Engineer: A leucine sits exposed on an edge strand of our target, an HMA domain-containing protein from Rubrobacteraceae, and an 88-residue minibinder is modelled against it.

The target sequence is: MPDVTFLVSDFAGAEESEKLERALTRLEFVDLVNVDAEKGLIAVSYEGGEAELGRIESAIEEAGHTAEPSPGADPDVG

The starting binder is: MSIKISFRGDTTMRVILRRRGRVRRYTFPASLLDSEDGIRSLVAAMRARLREDGEEGEEEILRLFERMLRRARAFFARFRAELARRSQ

Backbone model:
Amino acid sequence: MPDVTFLVSDFAGAEESEKLERALTRLEFVDLVNVDAEKGLIAVSYEGGEAELGRIESAIEEAGHTAEPSPGADPDVG
Amino acid sequence: MSIKISFRGDTTMRVILRRRGRVRRYTFPASLLDSEDGIRSLVAAMRARLREDGEEGEEEILRLFERMLRRARAFFARFRAELARRSQ
């Protein structure tokens, strides 16, 4: 079962955490989520591959967050 | 029927049960995932809440719940390991 972690900017509260939880757990292939507002990270465990990952990314963006995909796509050390 | 588990960092665990067109949410301390005694306590607590809610077929729900708890423990361990790597 693949896991992915996103770095999420502008992540600032319980209401936003609730929106993200709902958006991600609504996806039928998502089983487990950690919404860590203090660290600005979202971890997701899901079933499937690239198509499902893309839908997870879209759900985060639709929930109103500017998240960069972090698994090896754009490492930002700055 | 599905059971999904959501965390808020390392403190709170939410359990989301979708069954027969209903969605129910339950909240537990995430620390109970750290031991077999903790998992046993979670299963007992969920059984009590299912009975309070009048859910039928609790044994099927609890079997799936225990499986999901073990997956959640492994997931949480992987998240902690990833955090440790990122803070290098």

How do the two meet?

Analyst: Every structure and outcome here comes from computational prediction, with nothing measured. The binder's first strand pairs with the backbone of target Asp31, Val33 and Val35. Its third helix covers the neighboring sheet face, including that leucine, Leu32, while binder arginines reach Glu18 and Glu21 on a target helix. Each candidate is built from the running best and compared with it.

Engineer: What does R8S do in the binder's first strand?

Analyst: It is predicted to be tolerated, with no gain, so the starting design stays the running best. Binder Arg8 rests against target Ser17 and forms salt bridges with Glu18 and Glu21. Serine gives those up but hydrogen bonds to Glu21, which may compensate.

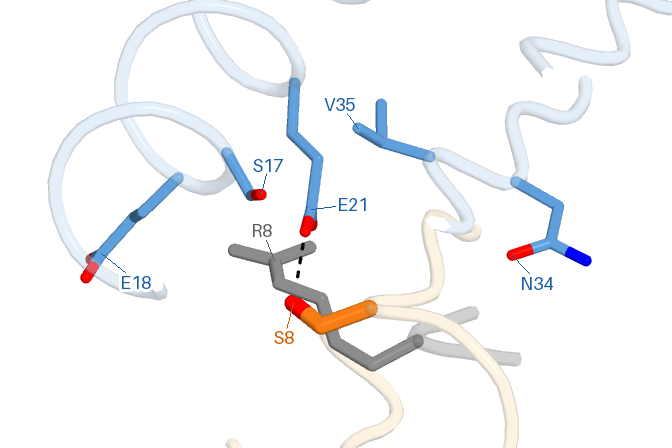
R8S is shown near target Ser17, Glu18 and Glu21, with the old side chain gray, the new one orange and target residues blue. Dashes in these pictures mark polar contacts in a single prediction; the text follows the consensus of the predictions, so the two can differ.

Engineer: And I5T, on the same strand?

Analyst: That substitution is computed to be unfavorable. Like isoleucine, threonine pairs with the backbone of target Asp31 and Val33 and touches Leu32, so the contacts alone don't explain the result. Plausibly, a hydroxyl suits the nonpolar leucine less well than hydrocarbon does.

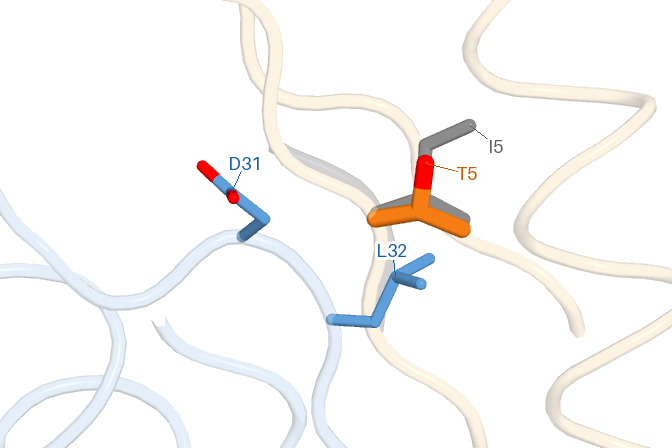
I5T is shown beside target Asp31 and Leu32.

Engineer: How does R8A fare?

Analyst: R8A is predicted to be damaging. Alanine loses the salt bridges and only grazes target Asn34 and Val35, while binder Glu82 loses its hydrogen bond to target Thr5. Since serine is tolerated here, the missing ingredient may be a polar link to target Glu21, more than length or charge.

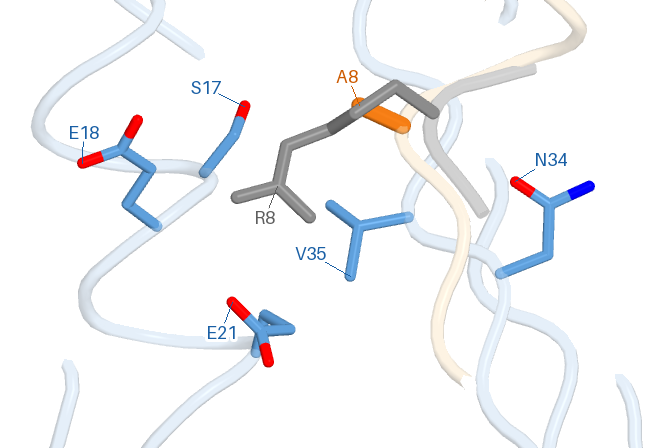
R8A appears with target Ser17, Glu18, Glu21, Asn34 and Val35.

Engineer: What about F75T in the third helix?

Analyst: It is computed to be strongly unfavorable. The ring of binder Phe75 spreads across the target sheet, touching Asp3, Leu32 through Asn34, and Ala43 through Ser45. Threonine hardly reaches that surface. Binder Met68 and Ala72 pick up contacts nearby, but these apparently cannot replace the ring's broad coverage.

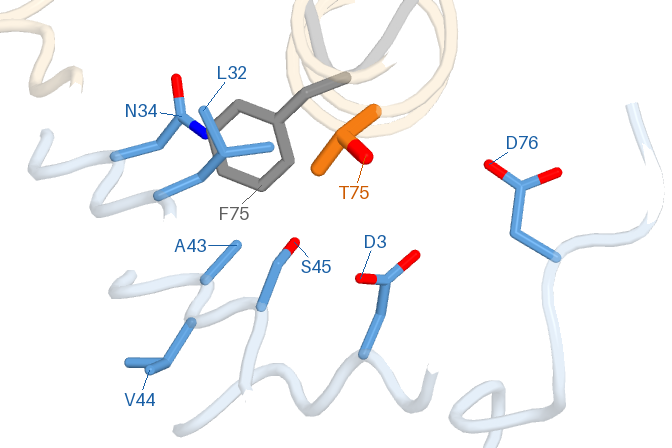
F75T is drawn with target Asp3, Leu32, Asn34, Ala43, Val44 and Ser45.

Engineer: And F75Y at that position?

Analyst: This candidate is predicted to be damaging too, though less severely. Tyrosine still lies against target Leu32, Asn34 and Ala43 and adds a hydrogen bond to the Ala43 backbone, but loses Asp3, Val33, Val44 and Ser45. Accommodating the hydroxyl may cost more packing than the bond repays.

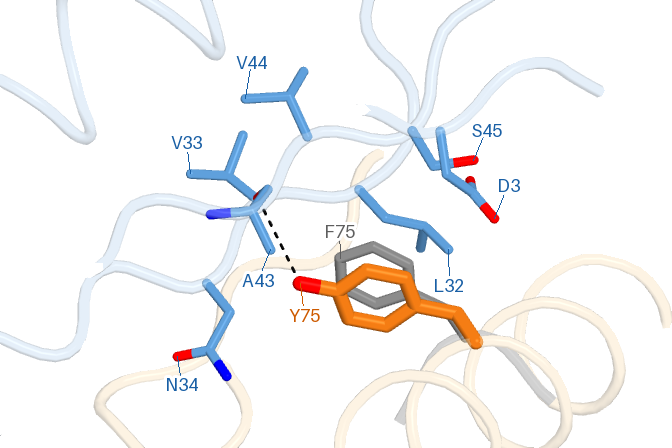
F75Y is shown among target Leu32, Val33, Asn34, Ala43, Val44 and Ser45.

Engineer: Back on the first strand, what happens with R8V?

Analyst: The change is computed to be unfavorable. Valine touches target Glu21 but cannot hydrogen bond to its carboxylate, and binder Gly9 loses its bond to target Asn34. Valine generally suits strands, yet both nonpolar replacements here fall behind, suggesting a preference for polarity.

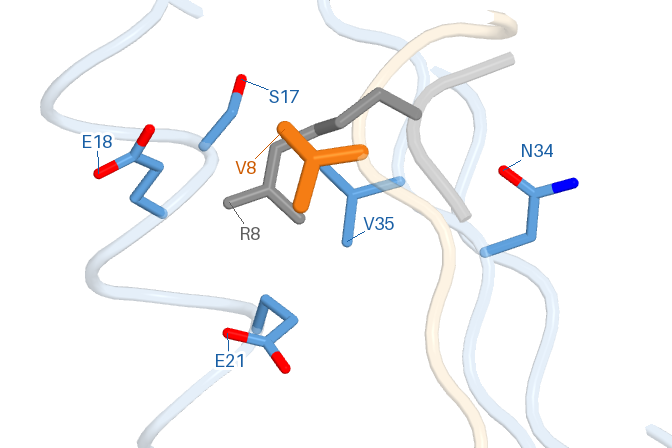
R8V appears near target Ser17, Glu18 and Glu21.

Engineer: What does R71K do in the third helix?

Analyst: It is predicted to be neutral and is not carried forward. Binder Arg71 contacts target Met1 and forms a salt bridge with Asp31, whereas lysine merely brushes Met1 and Leu32. The bridge seems dispensable, as ion pairs often are when water competes for them.

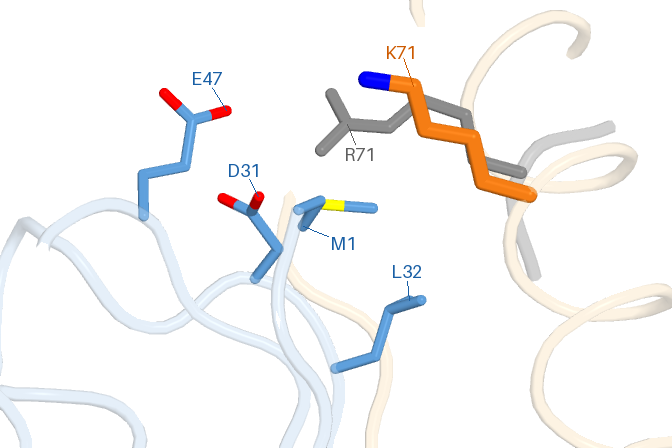
R71K is drawn with target Met1, Asp31, Leu32 and Glu47.

Engineer: How about S6A in the first strand?

Analyst: S6A is computed to be favorable and becomes the running best. Both side chains sit against target Glu21, and binder Arg14 now makes close contact with that glutamate as well. The contacts change little, so the reason is uncertain. Alanine may avoid partly burying a hydroxyl that has no hydrogen bond to the target.

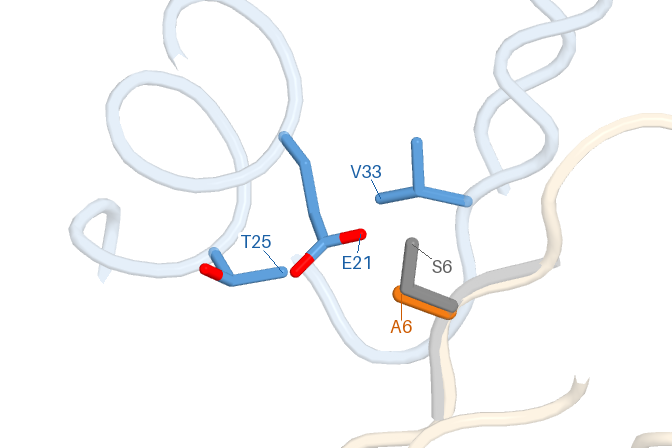
S6A is shown beside target Glu21, Thr25 and Val33.

Engineer: With binder Ala6 in place, what does F76M do?

Analyst: It is predicted to be advantageous, so the running best now carries S6A and F76M. At this third-helix position, phenylalanine and methionine both only skim target Asn34. Elsewhere, binder Arg71 fits less closely against target Asp31, and binder Phe75 leaves target Asp3. None of that explains the gain, though flexible methionine might help the helix settle.

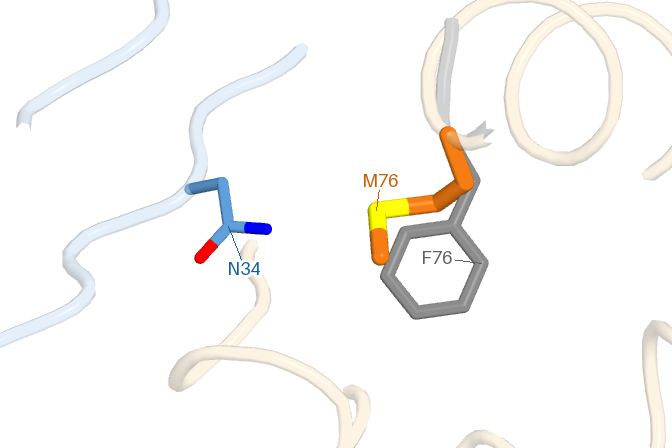
F76M appears next to target Asn34.

Engineer: What follows from F7L, in the pairing strand?

Analyst: Leucine is predicted to be tolerated, leaving the running best unchanged. It keeps binder Phe7's backbone bonds to target Val33 and Val35 and its contact with Asn34. Binder Gly9 loses its bond to target Val35, but a sizable aliphatic side chain appears able to stand in for the ring.

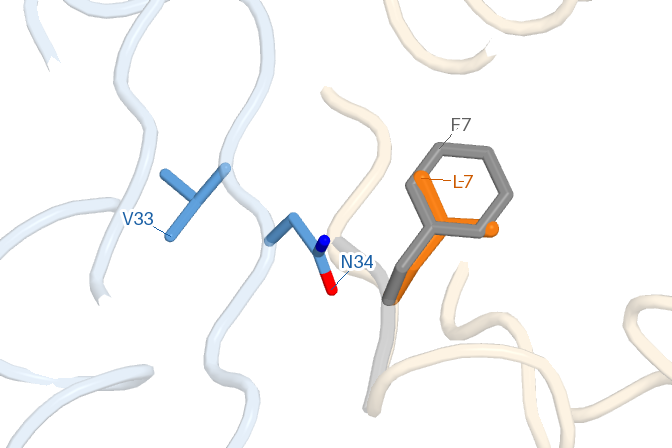
F7L is drawn alongside target Val33 and Asn34.

Engineer: And F7S?

Analyst: That one is predicted to be severely damaging. Serine retains the backbone pairing and even hydrogen bonds to target Asn34. However, Asn34 loses its bond with binder Gly9 and its contacts with binder Phe75 and Phe79. I infer that nonpolar bulk at position 7 organizes the packing around that asparagine.

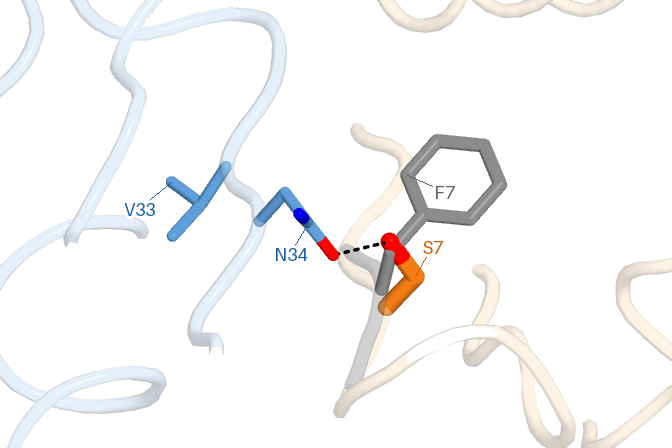
F7S is shown with target Val33 and Asn34.

Engineer: What does K4M do near the start of that strand?

Analyst: K4M is computed to be highly unfavorable. Binder Lys4 hydrogen bonds to the backbone of target Thr25, Leu27 and Val30, where a helix ends in a loop. Methionine has no amino group on its side chain to offer those carbonyls. The binder adopts a different pose, with Met4 against target Phe6, Val8 and Ile60, suggesting that lysine anchors the original arrangement.

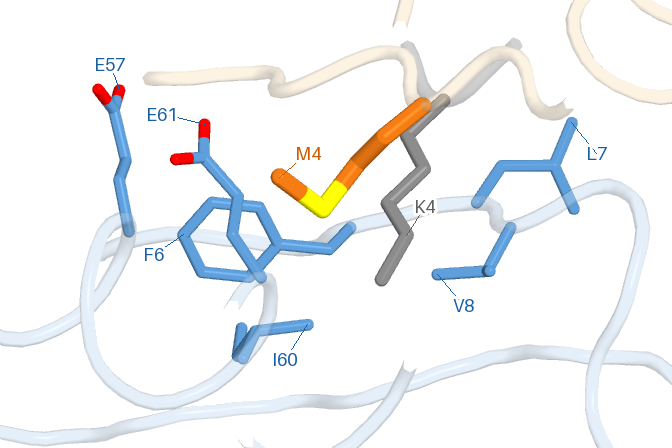
K4M is shown near target Phe6, Val8 and Ile60, with the old binder laid onto the new pose.

Engineer: How does L83K turn out, late in the third helix?

Analyst: It is computed to be neutral, so leucine stays. Lysine preserves leucine's contacts with target Lys39 and Leu41, presumably through its hydrocarbon stem, and adds a salt bridge to Asp36. Binder Arg86 meanwhile loses touch with target Leu7. The new ion pair brings no net benefit.

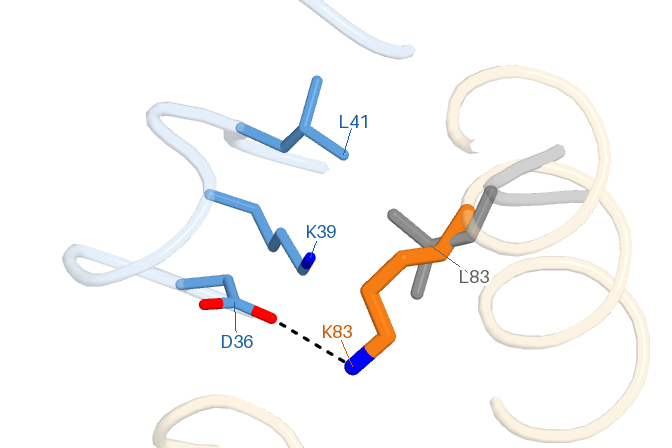
L83K appears with target Asp36, Lys39 and Leu41.

Engineer: What about R71V?

Analyst: The substitution is predicted to be tolerated, without displacing the running best. Valine gives up the salt bridge to target Asp31 and makes only glancing contact with Met1 and Leu32. Together with the lysine candidate, this suggests that binder position 71 needs neither length nor charge.

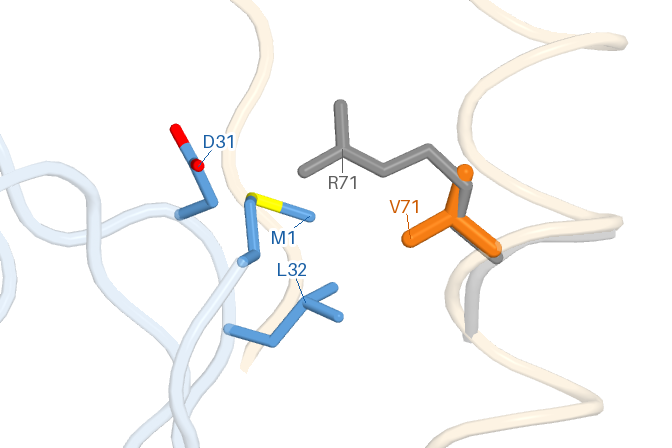
R71V is drawn near target Met1, Asp31 and Leu32.

Engineer: And F7W in the first strand?

Analyst: Tryptophan is computed to be neutral, and phenylalanine is retained. The larger ring extends contact from target Asn34 to Leu32 and Val33 with the backbone pairing intact, while binder Phe75 loses Asn34. This fits a position that needs hydrophobic bulk but accepts several shapes.

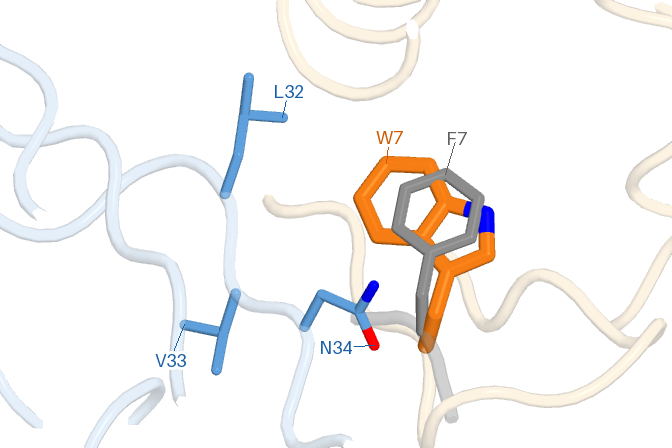
F7W is shown beside target Leu32, Val33 and Asn34.

Engineer: What does R18Q do in the second strand?

Analyst: It is predicted to be tolerated but is not kept. Binder Arg18 hydrogen bonds to the backbone of target Thr25, whereas glutamine finds no lasting partner on the target. Binder Arg86 also loses target Leu7 and Ser70. The Thr25 bond may be redundant because binder Lys4 engages the same backbone.

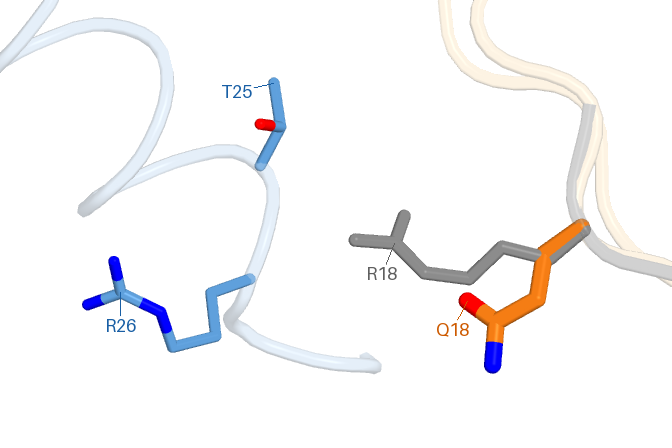
R18Q appears near target Thr25 and Arg26.

Engineer: How does R25A fare in the third strand?

Analyst: R25A is computed to be neutral, so the running best stands. Binder Arg25 lies near the similarly charged target Arg22, and alanine makes no persistent target contact. Any relief from repulsion may be small, or offset as binder Arg8 loses its salt bridge to target Glu18.

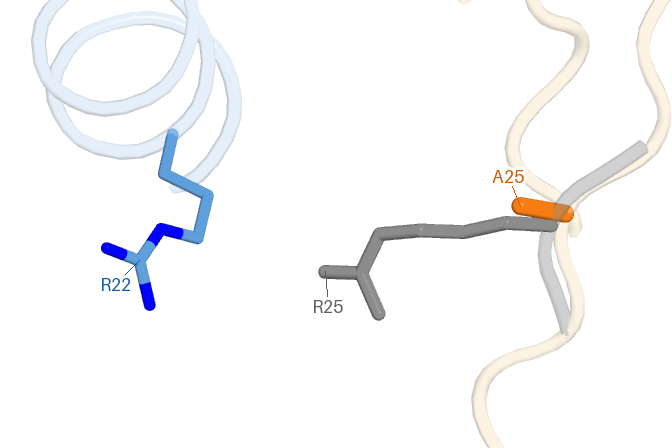
R25A is drawn with target Arg22.

Engineer: Which design is best overall?

Analyst: The one carrying S6A and F76M. It is computed to be strongly favorable relative to the start, and its interface is predicted with confidence.

Its sequence is: MSIKIAFRGDTTMRVILRRRGRVRRYTFPASLLDSEDGIRSLVAAMRARLREDGEEGEEEILRLFERMLRRARAFMARFRAELARRSQ

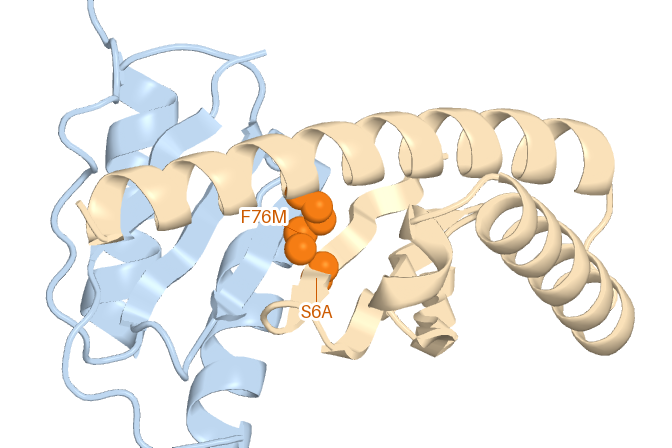
The whole final complex is shown with the target pale blue, the binder pale orange, and binder Ala6 and Met76 side chains as orange spheres.

Engineer: So what does this target want from a binder?

Analyst: The predictions favor a strand paired along target Asp31 to Val35, with a helix covering the adjacent sheet. On the binder strand, they favor Lys4 for the carbonyls at the target helix's end, nonpolar Ile5 against target Leu32, and alanine over serine at position 6. Position 7 calls for a large hydrophobic side chain, and position 8 for a polar one that can bond to target Glu21. On the binder helix, they favor Phe75 across the sheet and methionine over phenylalanine at 76.

They argue against removing the amino group of binder Lys4, putting small polar residues at positions 5, 7 or 75, adding a hydroxyl to Phe75, or placing alanine or valine at 8. Binder positions 18, 25, 71 and 83 accept the substitutions tried, and adding or removing charge there leaves predicted binding about the same.